# Shaping a minibinder against phospholipase A2

Target, phospholipase A2 from Iguania: MTNKIALFEYTSYGCHCGLGGRGQPRDATDRCCFTHDCCYGKLKDCKTTTDKYKYTIKDGVITCGEGTSCEKQICECDKAAALCFKDNLKTYDEKYRFYLDTQCNEKPPSC

Starting binder, 74 residues: LTEEEKEEVRKFLKKEFEEVRKLLKLNPDDVEKALEEQLNFFYKNFNSIKEVYKYAEKFVKKLRRLAKIMLMFQ

The binder's first two helices rest on target L7 and F8, with helix 2 continuing toward F98 and L100. Helix 3 runs past target T11 and L19, crosses the acidic D37 and D78, and ends near Y53, Y55 and F85.

All structures and binding outcomes here are computed, and none has been tested experimentally. Each variant is built on, and compared with, the best design so far, called the template. Mutations always refer to the binder, and the residues they contact belong to the target.

## Helix 3 and the nearby loops

Under Q38D+L66H, predicted affinity for the target goes down. In helix 2, D38 loses the glutamine's hydrogen bond to target S12. In helix 3, H66 bonds to the Y10 backbone but gives up leucine's packing against T11 and F85. Either loss could outweigh the new bond.

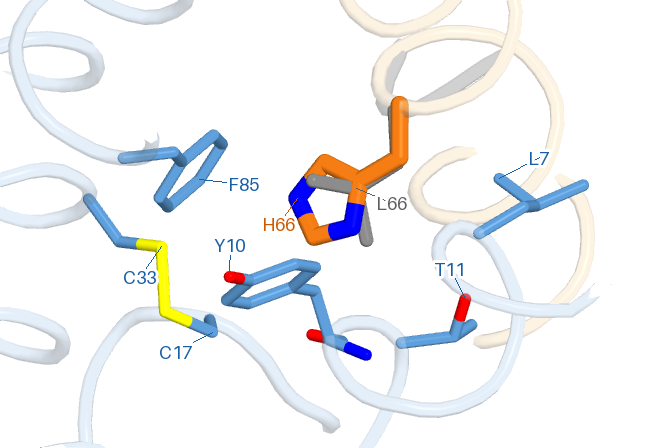
L66H near target Y10, T11 and F85, with the old side chain gray, the new one orange and target residues blue. Dashes in these pictures mark polar contacts in a single prediction; a bond that most other predictions lack is treated as absent in the text.

Next is I69Q+Q74V, and modelled affinity worsens. Binder I69 sits among target H36, D78, A81, A82 and F85. Glutamine adds a hydrogen bond to H36 but loses A82, and its amide may be too polar for this pocket. At the binder's tip, V74 keeps the contact with I57.

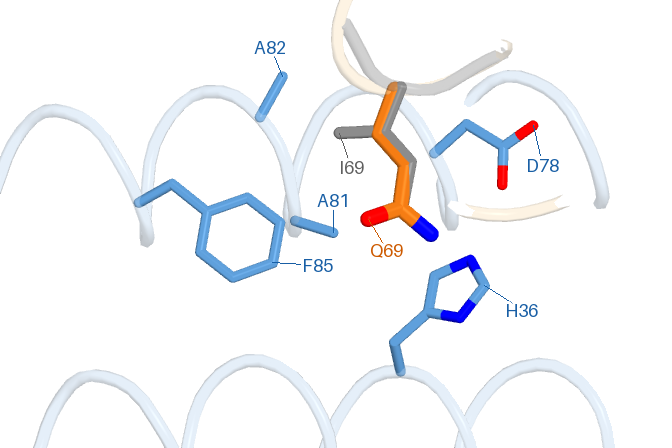
I69Q among target H36, D78, A81, A82 and F85.

With R65K+F73Y, the binder may well bind more avidly, according to the prediction. K65 preserves arginine's salt bridge to target D37 and its packing on H36 and Y40. In the terminal loop, Y73 still lies against F85 and K86, and now also reaches N3, with a backbone hydrogen bond. That added reach is a plausible source of the gain. This variant becomes the template.

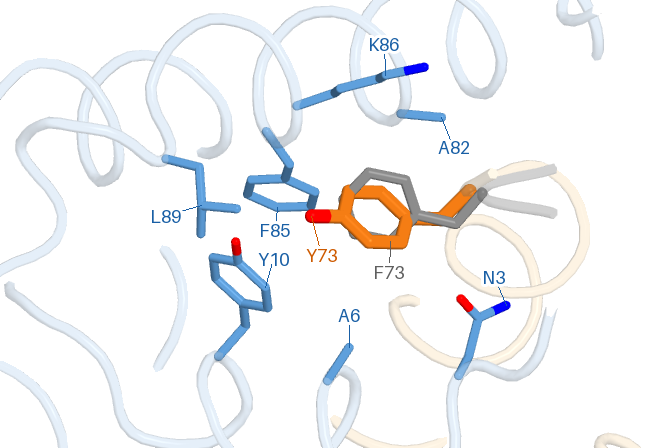
F73Y with target N3, F85 and K86.

When it comes to F46W+F59Y, computed binding gets better. The loop residue W46 covers target L100, as phenylalanine did. In helix 3, Y59 keeps the ring against T11 and L19 and adds a hydrogen bond to T11, suggesting that a polar tip suits this partly polar spot. Both mutations join the template.

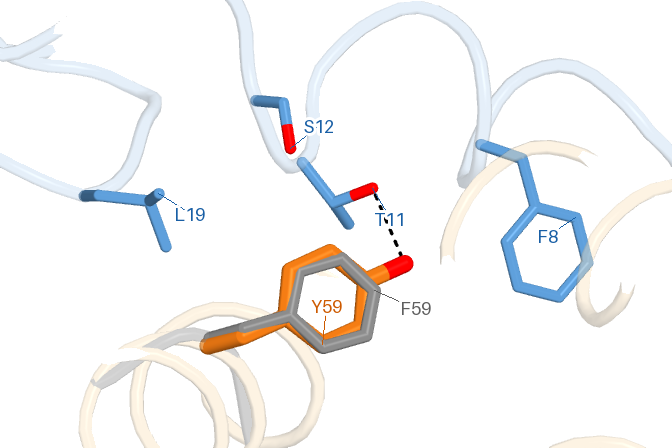
F59Y beside target T11 and L19.

## Along the face of helix 3

The Y59M+I69V variant looks like a worse binder than the template in the prediction. M59 still touches target T11 and L19 but loses the hydrogen bond, while V69 keeps all of isoleucine's partners. Binder L63 also slips off F8 and T11. Losing the tyrosine is the likelier cost, though the pair does not prove it.

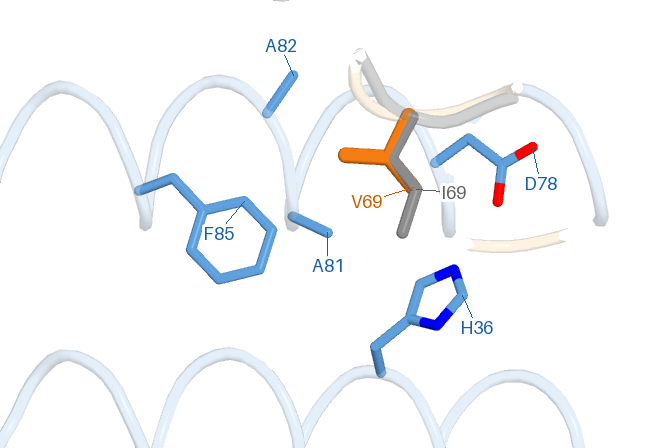
I69V among target H36, D78, A81, A82 and F85.

In comparison to the template, the binder carrying L26M+K62L shows a large loss of predicted affinity. The loop residue M26 keeps target K4 and F8. Leucine at 62, however, can form neither lysine's salt bridge to target D37 nor its hydrogen bond to the H16 backbone. Farther off, binder W46 leaves L100 and binder Y55 leaves D101.

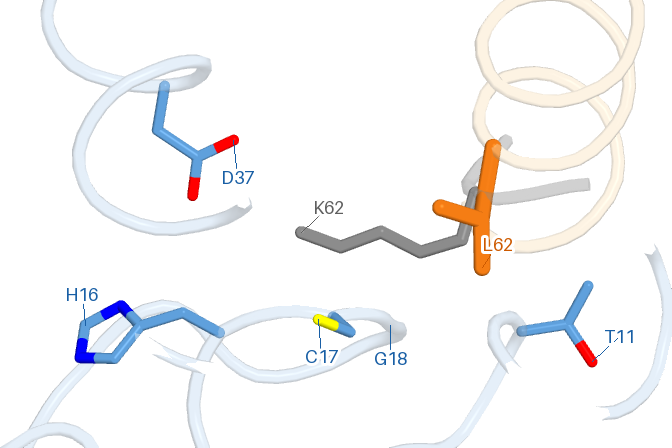
K62L near target H16, G18 and D37.

Under L66I+M72Y, expected affinity goes down. I66 trades target F85 for L7. Y72, near the end of helix 3, adds a hydrogen bond to Y53 and reaches I57 and A82. Those extra contacts bring no net benefit, perhaps because the ring crowds the site or the branched isoleucine fits less well.

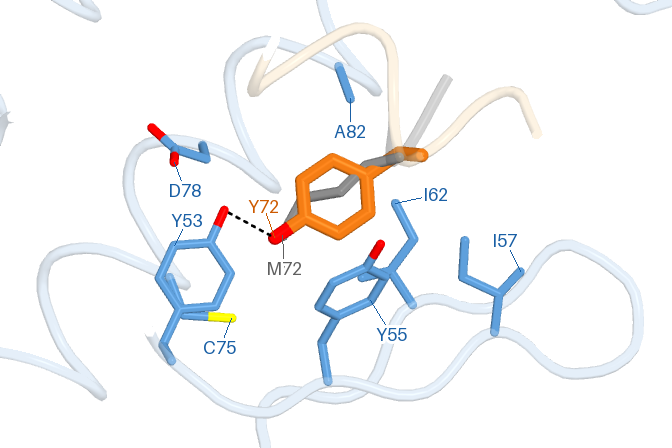
M72Y among target Y53, Y55, I57 and I62.

For F17Y+Y73F, the calculation reports worsened affinity. In helix 1, Y17 stays on target F8. Restoring phenylalanine at 73 removes the contacts with N3, and binder Q74 leaves I57. This supports a role for Y73, although the added hydroxyl at 17 could also matter.

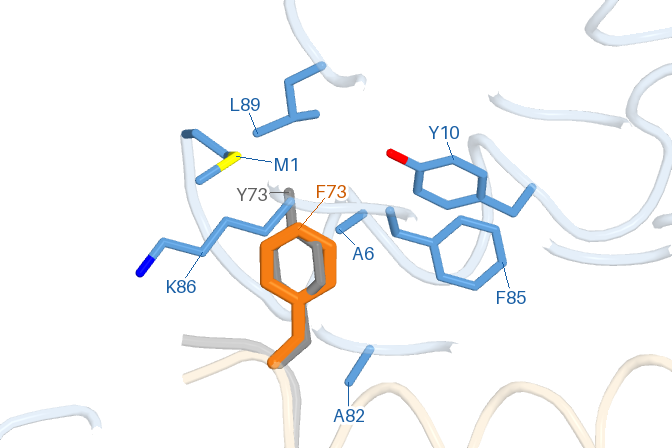
Y73F near target A82, F85 and K86.

With D30L+K62W, the binder is predicted to bind about as well as before, so the template stays. In helix 2, L30 keeps target I5. W62 loses lysine's bonds to D37 and H16, but hydrogen-bonds to the Y10 backbone and spreads onto T11, C33 and F85. Broad packing plus a new bond may make up for the missing charge.

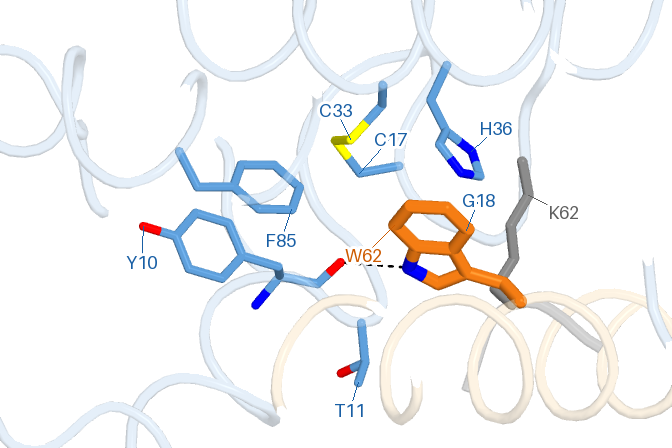
K62W with target Y10, T11, C33 and F85.

## Around target D37 and D78

Now, when it comes to L24I+K68Y, modelled binding gets much worse. In helix 1, I24 still meets target L7. Binder K68 makes a salt bridge to D78 and hydrogen bonds to Y40 and the T48 backbone. Tyrosine forfeits all of these and only grazes K52, Y53 and Y55, which probably explains the drop.

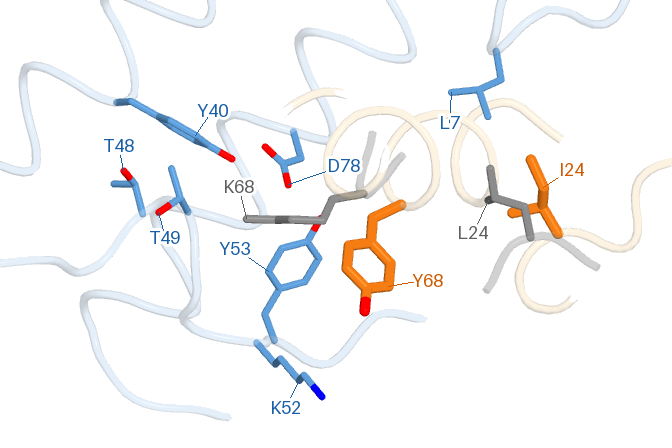
K68Y and L24I with target Y40, T48, D78 and L7.

The Y55A+K65R variant looks, by computation, like a weaker binder than the template. R65 has the same partners as lysine, including target D37. The visible damage is at binder position 55, where alanine is too short to hold D101 and scarcely reaches L19.

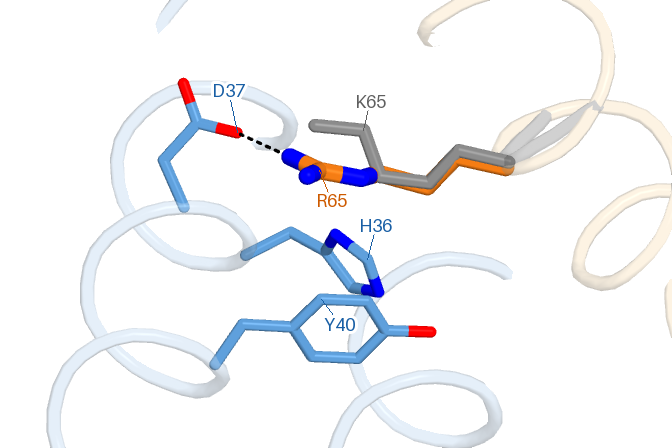
K65R beside target H36, D37 and Y40.

Compared with the template, A67K+I69N shows a steep loss of predicted affinity. Binder A67 rests on target L7, whereas lysine finds no stable partner. N69 withdraws from the pocket, only brushing D78. Both mutations put polar groups where nonpolar ones packed, so both may contribute.

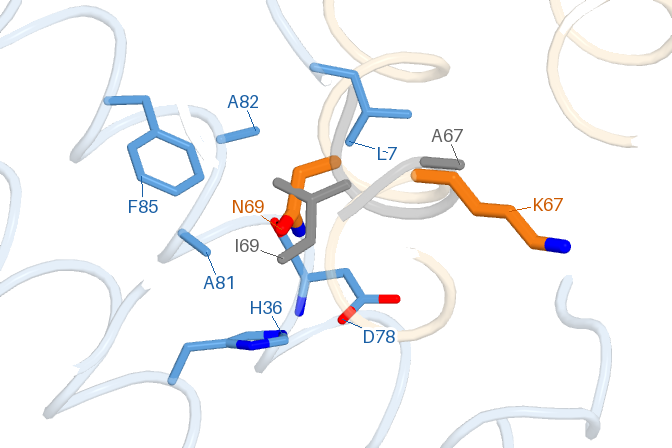
I69N and A67K with target D78, A81, A82, F85 and L7.

Under K68Y+L71W, computed affinity falls sharply. Y68 packs against target Y53 and Y55, and W71, in place of a barely engaged leucine, hydrogen-bonds to target Y55. But the K68 network is gone, as is binder K65's salt bridge to D37. Both variants with K68Y fare badly, suggesting that aromatic contacts cannot replace this lysine.

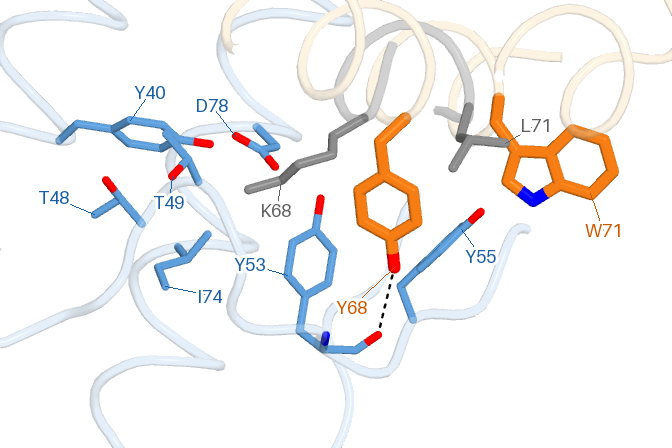
K68Y and L71W with target Y40, Y53, Y55 and D78.

Next is E37D+K62R, and predicted affinity is roughly maintained, leaving the template unchanged. The shorter acid at binder position 37, in helix 2, loses its salt bridge to target R97. R62 keeps lysine's contacts, including target D37, and adds a hydrogen bond to the G18 backbone. The effects may cancel, or both may be small.

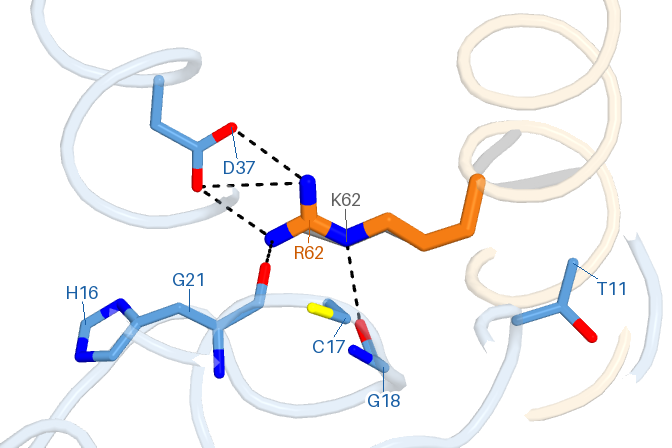
K62R with target H16, G18 and D37.

With I69R+L71F, the model has the binder binding far less avidly. F71 packs on target Y55. R69 leaves the pocket to pair with D78 and bond to the backbone of T48, T49 and D51. The whole binder shifts, and its V20 and L24 lose L7. The new polar bonds apparently cannot repay the lost packing.

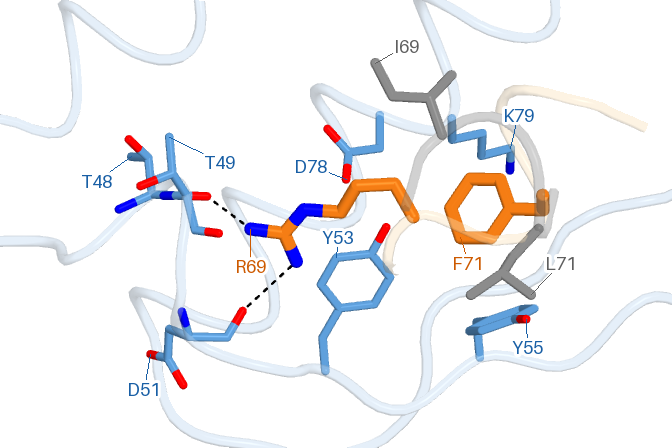
I69R and L71F with target T48, T49, D51, Y55 and D78.

## From target T11 to the F85 pocket

As for L63W+L66I, expected binding gets much worse. W63 keeps target L7, F8 and T11, but I66 loses Y10 and F85. Binder V20 and L24 come off L7, and binder Y55 loses its bond to D101. The bulky tryptophan may be prying the surfaces apart.

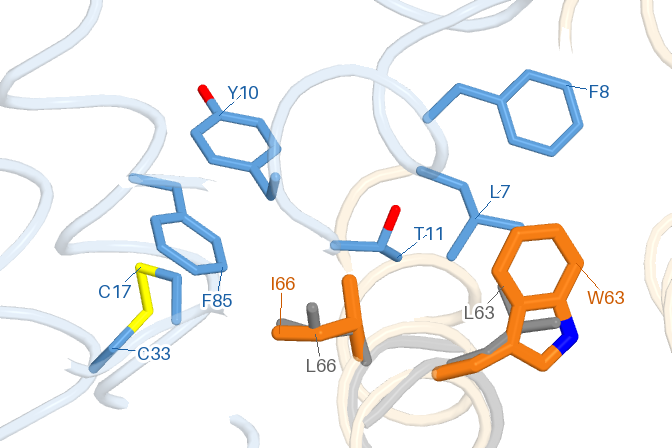
L66I and L63W with target L7, F8, Y10, T11 and F85.

The K62Y+L66H variant is modelled as a poorer binder than the template. Y62 packs on target T11, C17 and G18 but loses the bonds to D37 and H16, without the replacement bond that tryptophan finds. H66 trades T11 for L7, and binder Y55 lets go of D101. Either mutation could be responsible.

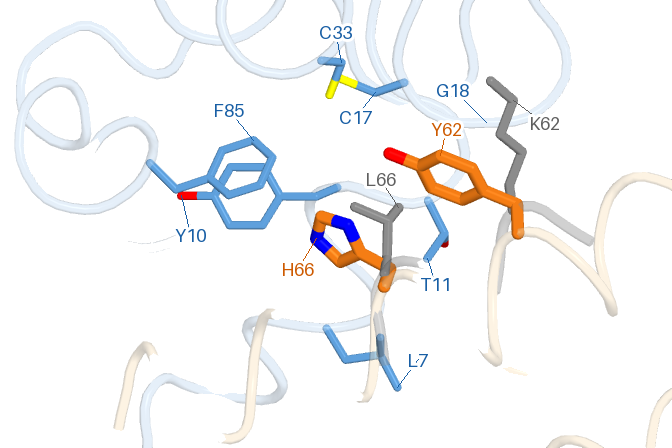
K62Y and L66H with target Y10, T11, C17, G18 and F85.

Relative to the template, the binder carrying K65F+I69Y shows a severe loss of predicted affinity. No reliable binding pose emerges, so its contacts cannot be read. Chemically, F65 cannot pair with target D37, and tyrosine may be too large for the pocket around A81 and A82.

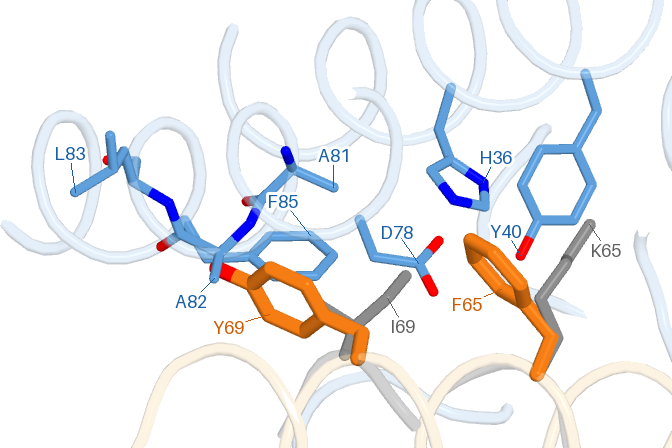
I69Y and K65F laid onto the template's pose, near target H36, Y40, A81 and A82.

Under I69V+M72L, predicted affinity goes up. V69 keeps the pocket's partners, and L72 keeps methionine's: target Y53, Y55, I62, D78 and K79. The contacts do not explain the gain, though a less flexible leucine may cost less to fix in place. I69V also appears in the weaker Y59M variant, so its own effect remains uncertain. Both mutations are carried forward.

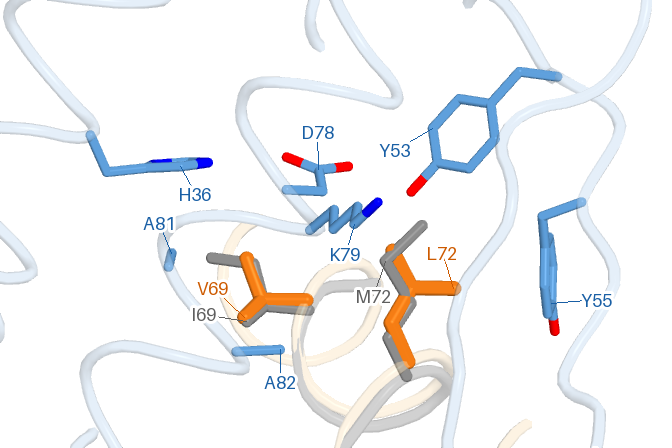
M72L and I69V with target H36, Y53, Y55, D78 and A82.

## The interface as a whole

The best design carries F46W+F59Y+R65K+I69V+M72L+F73Y. Its interface is confidently modelled, and it is predicted to bind far better than the start.

Final binder: LTEEEKEEVRKFLKKEFEEVRKLLKLNPDDVEKALEEQLNFFYKNWNSIKEVYKYAEKYVKKLRKLAKVMLLYQ

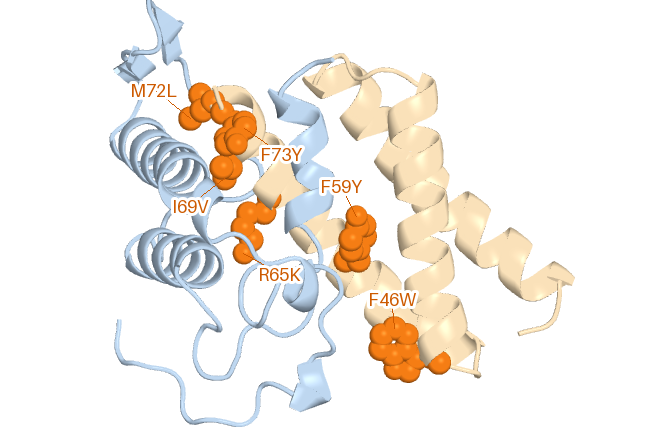
The final complex, with the target pale blue, the binder pale orange and side chains that differ from the start as orange spheres.

Because the mutations come in pairs, preferences at single positions are inferences. The predictions favor a helix 3 that combines compact nonpolar side chains with well-placed positive charges. On the binder, that means leucine at 63, 66 and 72, and valine or isoleucine at 69, facing target A81, A82 and F85. Lysine at 68 meets target D78, and a positive charge at 65 meets target D37. Position 62 appears more tolerant: lysine, arginine and tryptophan all hydrogen-bond to the target backbone and give comparable designs.

The favored designs also have tyrosines at binder positions 55, 59 and 73, reaching target D101, T11 and N3, an aromatic at 46 over L100, and nonpolar helix 1 residues on L7 and F8. The predictions argue against polar or bulky residues at 69, tyrosine at 68, tryptophan at 63, histidine or isoleucine at 66, and any new hydrogen bond that comes at the expense of close packing in the F85 pocket.